# Reshaping a nanobody against an HxlR-type helix-turn-helix protein

The starting design is a nanobody modelled against a largely helical surface of an HTH hxlR-type domain-containing protein.

Target: MKEPKLHCPLTFAVKAISGKWKLFILSVLSNGDTKRYGEIKRDCENITEKMLTSQLRELENDDIINRKVYAEVPPKVEYSLTERGKKLCLIFDPLYEWGVDYIKDIKPDQAYLLNQKKSETS

Starting nanobody: QVQLVESGGGLVQAGGSLRLSCAVSGRTSSIRTIGWFRQAPGKEREFVAGIRWRGTTTYVADSAKGRFTISRDNAKNSVYLQMDSLKPEDTALYYCAAEASLFGDPYLEEDRVNYWGQGTQVTVSS

Predicted complex (target, then binder):
């Protein structure tokens, strides 16, 4: 096998948030709202349906998001953070601060990210 | 649900100082960034200063840089705006504002604010 084995809680935690779009999906849900599939897809600009479906499935399997199906015709499906997901989002706060220092010290060409002005939204 | 309650506004002479407070209650774990906006009569509401709710990163608007300082006291669930060297053009209704977005930065944008206070009046006389 060429992959490292998952031998500690840290490697499990990193793997659970590993995914091209997982942080963006979590951001869409982080205000506590429930969202339907189409709303998440719209808010995660440029994500494909295949990618969104797989990323949502992984997050659900890890108990980070909740998927609720309403018994109606056609079925309504909604997504929200679980309590585990809410706790995970709190862990990103110190990571954000680390990222600020990292950009300032190591990636100064990315410093525009530290002063986000209203420049491109409609 | 999060509630934001401002206090500390008042009348002050130019060159003076005021400290605004924003008391935060409710589901405080849901907010990521908190800060201050202000609105002078007949003008659009504008950003003044912001801070990460659980961090040290801050931003202060150019019009207030060097004169205003934002700080936080987590034990009191409060955010403060220390305003020094006040000018008549600082006269405005000052709003506490909070954003819940995971990607929220201390430079808050009005359309991304999730929670607003009712405002506290600051009046700077010449």
């Amino acid at each position: 096998m060429k992959e490292p084995k998952l031998h500690c809680p840290l490697t499990f935690a990193v793997k659970a948030i590993s995914g091209k779009w997982k942080l963006f999906i979590l951001s869409v849900l982080s205000n506590g709202d429930t969202k339907r599939y189409g709303e998440i897809k719209r808010d995660c600009e440029n994500i494909t349906e295949k990618m969104l479906t797989s990323q949502l499935r992984e997050l659900e399997n890890d108990d980070i998001i909740n998927r609720k199906v309403y018994a109606e015709v056609p079925p309504k499906v909604e997504y929200s953070l679980t309590e585990r997901g809410k706790k995970l989002c709190l862990i990103f706060d110190p990571l954000y601060e680390w990222g600020v220092d990292y950009i300032k010290d190591i990636k100064p060409d990315q410093a525009y990210l530290l002063n986000q002005k209203k420049s491109e939204t409609s | 649900q999060v509630q934001l309650v401002e206090s500390g506004g008042g009348l002050v002479q130019a060159g003076g100082s005021l400290r605004l407070s924003c008391a935060v209650s409710g589901r405080t774990s849901s907010i990521r960034t908190i800060g201050w906006f202000r609105q002078a009569p007949g003008k659009e509401r504008e950003f003044v200063a912001g801070i990460r709710w659980r961090g040290t990163t801050t931003y202060v608007a150019d019009s207030a840089k060097g004169r205003f300082t934002i700080s936080r006291d987590n034990a009191k669930n409060s955010v403060y705006l220390q305003m020094d060297s006040l000018k008549p053009e600082d006269t405005a209704l000052y709003y506490c504002a909070a954003e819940a977005s995971l990607f929220g930065d201390p430079y808050l944008e009005e359309d991304r604010v999730n929670y607003w206070g009712q405002g506290t009046q600051v009046t700077v006389s010449s």

Residues are numbered sequentially along each chain, without an antibody numbering scheme. The structures and binding effects described here, however plausible, are computed rather than measured.

In the nanobody's CDR3, L102 and F103 rest against the target helices carrying L23 to S30 and C89 to F92, while Y107 and E109 reach the target's C-terminal loop. From CDR1 and CDR2, R32, R52 and R54 form salt bridges with target D93, and T56 and T57 hydrogen-bond to target E97.

## 1. The arginines and position 107

According to the prediction, R32->Y/R52->N/R54->S/Y107->V makes the binder worse at holding the target. No reliable pose emerges. The arginines that paired with target D93 all become neutral, which plausibly explains the loss, although the smaller side chain at binder position 107 could contribute.

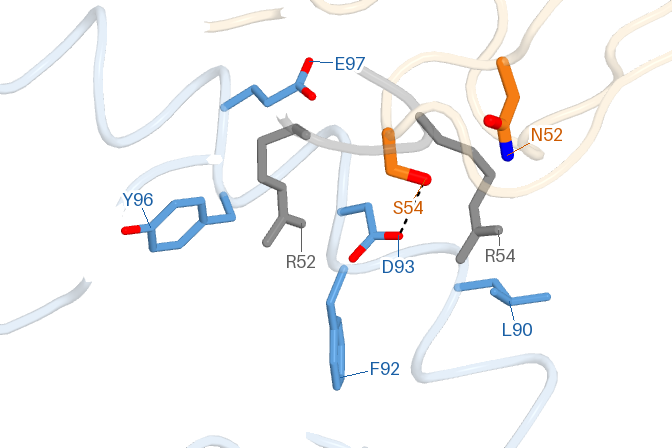
R54->S and R52->N are shown near target D93, Y96 and E97, with old side chains gray, new ones orange and target residues blue. Each close-up shows one of several predicted models, with close polar atoms joined by dashes; the text goes by what most predictions agree on, which may be fewer bonds.

## 2. The arginines and position 55

The R32->N/R52->Y/R54->T/G55->P variant's engagement with the target likely fades. Its placement is uncertain too. Different neutral residues again leave target D93 without its positive partners, and proline may restrict CDR2 where glycine grazed target E97.

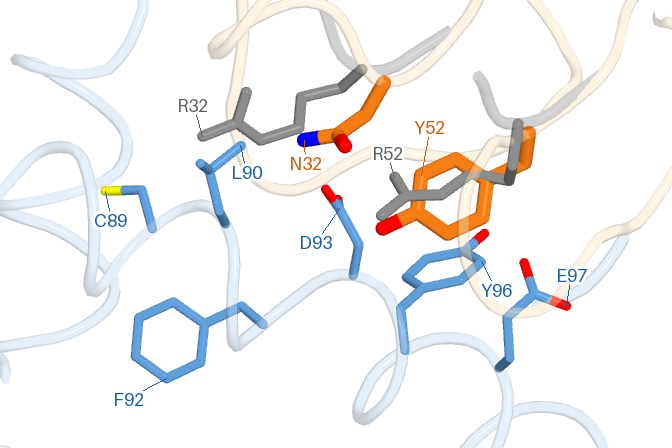
R52->Y and R32->N are shown near target C89, D93 and Y96, with the variant laid onto the earlier design's pose.

## 3. Positions 105 and 107

Where D105->L/Y107->E is made, the binder's predicted affinity climbs. Aspartate only brushed target Y96 and Q116, whereas leucine packs against L114, N115 and Q116. Glutamate gives up tyrosine's contact with target K117 but hydrogen-bonds with Q116.

Elsewhere, binder G104 gains a backbone hydrogen bond to target Y96 and binder T57 meets target V100, while some contacts of binder R32, Y59 and E109 lapse. A closer fit to the target's loop probably outweighs these losses. Both edits carry forward in the best design so far.

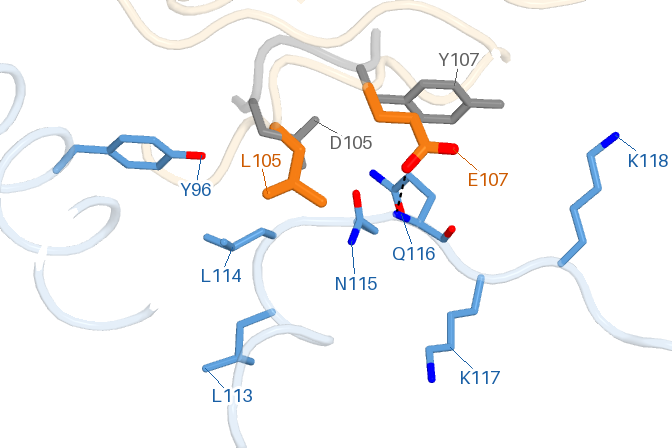
D105->L and Y107->E are shown beside target Y96 and L113 to K118.

## 4. Positions 27, 32 and 107

The R27->V/R32->D/E107->K variant, modelled in complex with the target, is seemingly a much weaker binder. It has no dependable pose. Aspartate puts a negative charge where arginine paired with target D93, suggesting repulsion. The other edits replace residues that hydrogen-bonded with target G32 and Q116.

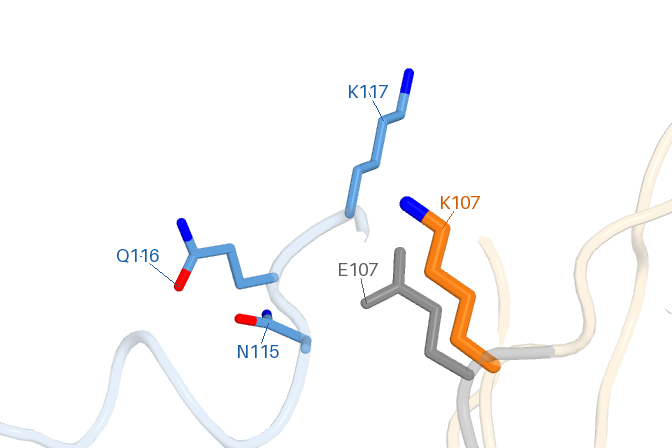
E107->K is shown beside target N115, Q116 and K117.

## 5. Positions 102 and 107

The computed effect of L102->Q/E107->D on binding is strongly detrimental. The complex cannot be placed with confidence. Leucine sat among target L26, S27, S30, C89 and F92, a partly greasy site that probably suits polar glutamine poorly. Aspartate keeps glutamate's charge but may fall short of target Q116.

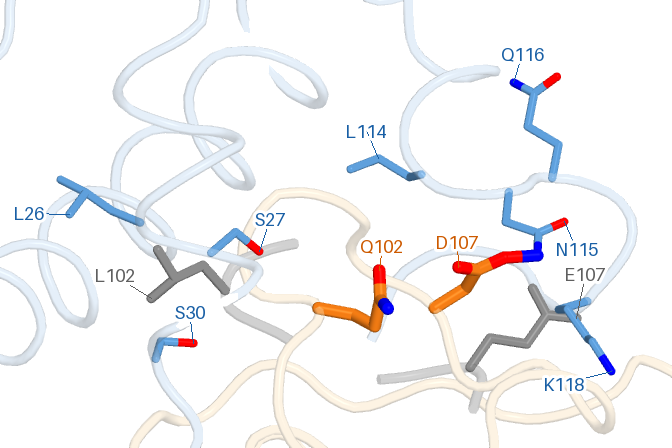
L102->Q and E107->D are shown with target L26, S27, S30 and Q116.

## 6. Positions 102, 103 and 112

Put simply, L102->F/F103->Q/R112->H is predicted to make the binder stick far less tightly. No convincing arrangement appears. Phenylalanine may crowd the site leucine filled, while glutamine removes the ring lying against target L23, F24 and S27. Binder R112 had only skimmed target Q116.

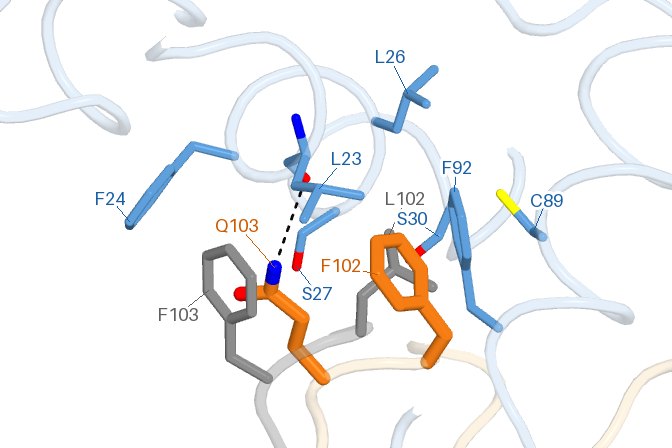
L102->F and F103->Q are shown among target L23, F24, L26 and F92.

## 7. Positions 103 and 112

According to the prediction, F103->L/R112->Y makes the binder much worse at holding the target. The pose is unresolved. Because binder R112 contributed little contact, suspicion falls on position 103: leucine is hydrophobic, but may not reproduce a flat ring's fit against target L23 and F24.

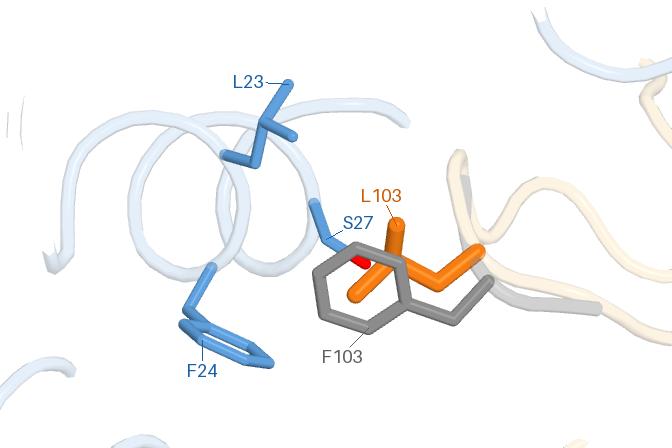
F103->L is shown beside target L23, F24 and S27.

## 8. Positions 59, 103, 107 and 115

The Y59->F/F103->G/E107->L/Y115->V variant's engagement with the target likely fades sharply. The model offers no trustworthy pose. Glycine leaves no side chain to cover target L23 and F24, and leucine lacks glutamate's side-chain hydrogen bonding toward target Q116. Both replaced tyrosines were marginal to the interface.

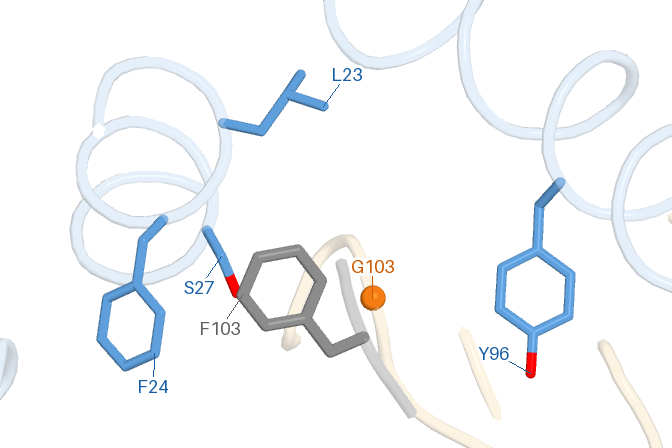
F103->G is shown near target L23, F24, S27 and Y96.

## 9. Positions 27, 30, 52 and 104

Where R27->E/S30->R/R52->W/G104->S is made, predicted affinity slips steeply. Binding geometry is uncertain. Tryptophan cannot replace arginine's salt bridge to target D93, which is one plausible cause. The other edits alter residues touching target G32, N31 and Y96, so the blame cannot be separated.

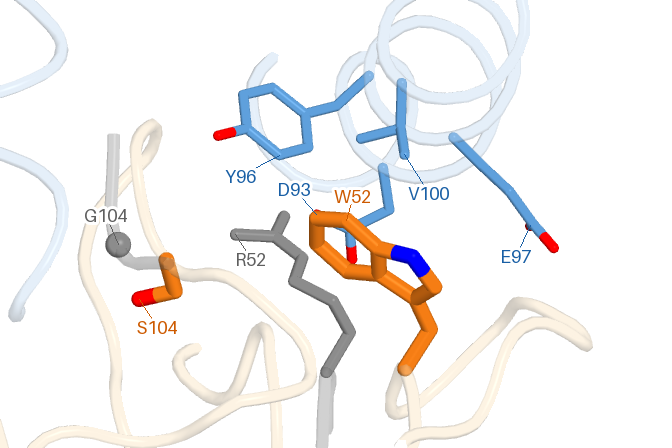
R52->W and G104->S are shown near target D93, Y96, E97 and V100.

## 10. Positions 27 and 59

The R27->Y/Y59->K variant, modelled with the target, is seemingly about the same as the best design so far. Tyrosine trades arginine's hydrogen bond to the backbone of target G32 for packing on N31, G32 and K86. Lysine makes no lasting contact where tyrosine grazed target N115. Binder T56, T57 and E107 each lose an interaction, so gains and losses may cancel. Neither edit is kept.

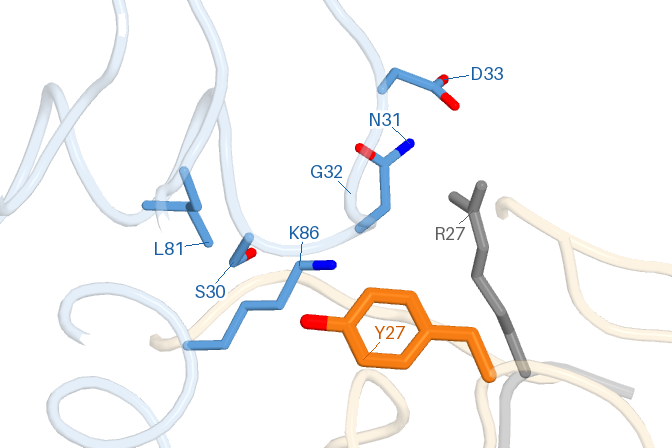
R27->Y is shown near target N31, G32 and K86.

## 11. Positions 102 and 104

The computed effect of L102->M/G104->P on binding is severely detrimental. No credible pose is found. Methionine is greasy but lacks leucine's branched shape. Proline has no backbone NH and constrains the loop, possibly disrupting glycine's hydrogen bond to target Y96.

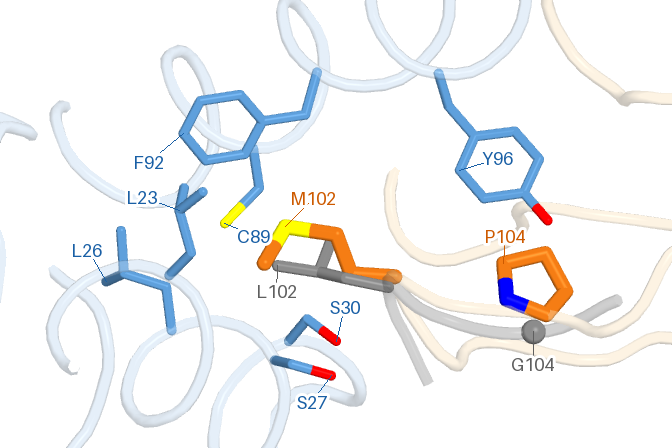
L102->M and G104->P are shown with target L26, C89, F92 and Y96.

## 12. Positions 29, 100 and 104

Put simply, S29->D/A100->N/G104->A is predicted to make the binder stick more tightly. The contacts do not explain why. Aspartate grazes target L90 as serine did, asparagine stays against target N31 but loses a backbone hydrogen bond to S30, and alanine preserves the bond to target Y96. Alanine might steady the loop, though nothing isolates its effect. All three edits join the best design so far.

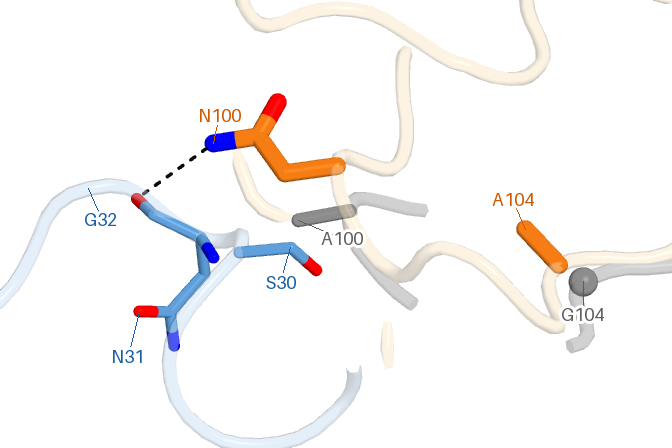
A100->N and G104->A are shown with target S30, N31 and G32.

## 13. Positions 52, 56, 59 and 114

According to the prediction, R52->K/T56->I/Y59->R/N114->H makes the binder far worse at holding the target. Lysine still packs on target Y96 but loses the D93 salt bridge, suggesting that positive charge alone is insufficient. Isoleucine keeps the backbone hydrogen bond to target E97 but loses the one from threonine's hydroxyl. The other new residues make only glancing contact, and binder R54, T57 and A104 also shed interactions.

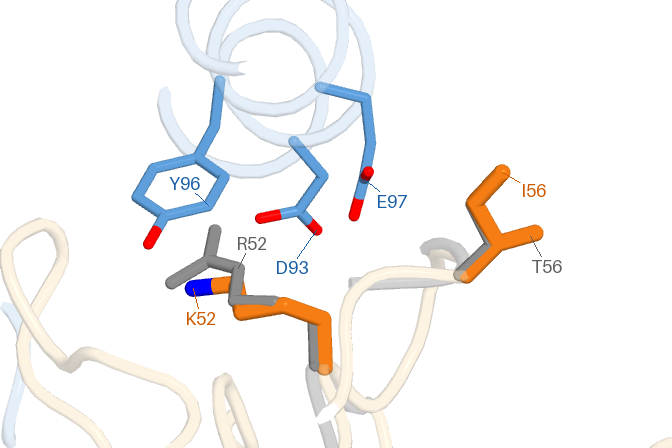
R52->K and T56->I are shown beside target D93, Y96 and E97.

## 14. Positions 101, 105 and 107

The S101->R/L105->N/E107->Y variant's engagement with the target likely fades dramatically. Arginine loses serine's hydrogen bond to target S27 and just brushes S30. Asparagine abandons leucine's packing on target L114 to Q116, and tyrosine finds no stable contact. Hydrogen bonds from binder T56 and A104 also disappear. Releasing the target's C-terminal loop is a likely cause.

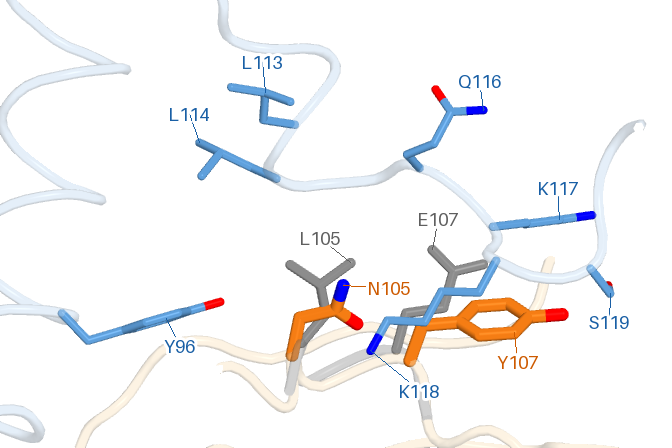
L105->N and E107->Y are shown near target Y96, L114 and Q116.

## 15. Positions 52, 55, 100 and 105

Where R52->W/G55->R/N100->S/L105->M is made, predicted affinity drops a long way. The binder's position is unclear. Tryptophan again removes a charged partner of target D93. Arginine adds bulk near target E97, while serine and methionine may alter the packing on target N31 and L114, respectively.

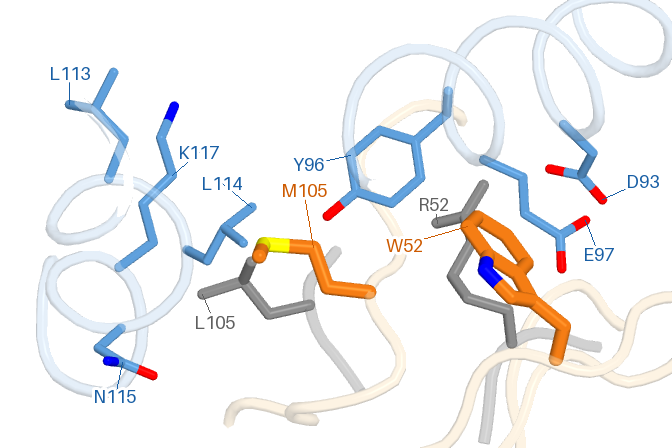
L105->M and R52->W are shown with target D93, Y96, L114 and N115.

## 16. Positions 31, 33, 34 and 101

The I31->V/T33->V/I34->V/S101->R variant, modelled with the target, is seemingly a stronger binder. The CDR1 positions make no sustained target contact before or after, so any effect is presumably indirect. Arginine packs on target S27 in place of serine's hydrogen bond, and binder F103 gains a backbone hydrogen bond to that same residue.

S101->R also appeared in design 14, which suggests that its value depends on the accompanying edits. All four enter the best design so far.

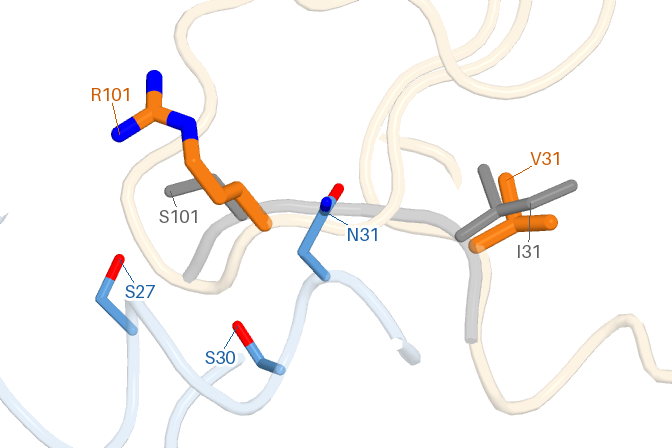
S101->R and I31->V are shown near target S27, S30 and N31.

## 17. Positions 54, 57, 102 and 103

The computed effect of R54->K/T57->L/L102->N/F103->V on binding is heavily detrimental. No pose can be trusted. Lysine may pair differently with target D93, and leucine lacks the hydroxyl that bonded to target E97. Polar asparagine and small valine probably leave the target's hydrophobic patch poorly covered.

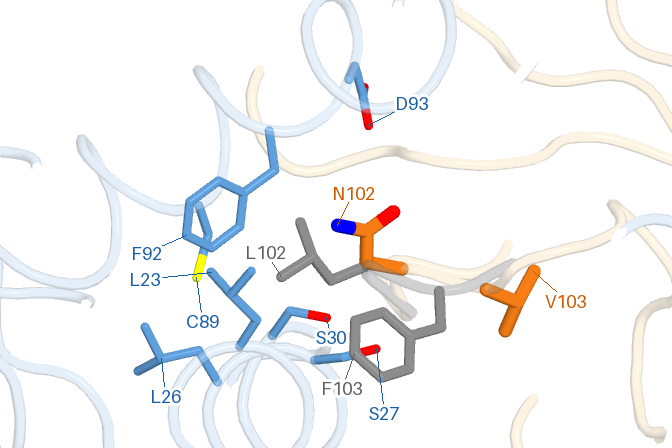
L102->N and F103->V are shown among target L23, L26, C89 and F92.

## What the predictions favor

Design 16 is the best overall, with a confidently modelled interface and predicted binding far better than the start. It carries S29->D/I31->V/T33->V/I34->V/A100->N/S101->R/G104->A/D105->L/Y107->E.

Final nanobody: QVQLVESGGGLVQAGGSLRLSCAVSGRTDSVRVVGWFRQAPGKEREFVAGIRWRGTTTYVADSAKGRFTISRDNAKNSVYLQMDSLKPEDTALYYCAAENRLFALPELEEDRVNYWGQGTQVTVSS

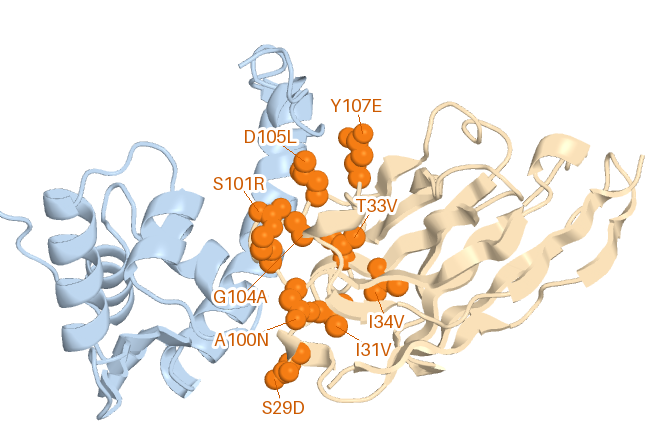
The whole final complex is shown with the target pale blue, the binder pale orange and side chains that differ from the start as orange spheres.

The predictions favor leucine at binder position 102, against target L26, C89 and F92, and phenylalanine at 103, against target L23 and F24. They favor arginines at binder positions 32, 52 and 54 around target D93, with R52 also reaching E97, and threonines at 56 and 57 to hydrogen-bond with that glutamate.

Along the target's C-terminal loop, the preferred binder pairing is hydrophobic L105 with hydrogen-bonding E107. Small A104 keeps a backbone bond to target Y96, and binder N100 and N114 offer polar partners to target N31. Binder positions 27 and 59 appear more tolerant.

The models argue against neutralizing or reversing the charges facing target D93, replacing binder L102 or F103 even with other hydrophobic residues, and giving up contact with target L114 to Q116. Because every design combines edits, these preferences for individual positions remain inferences.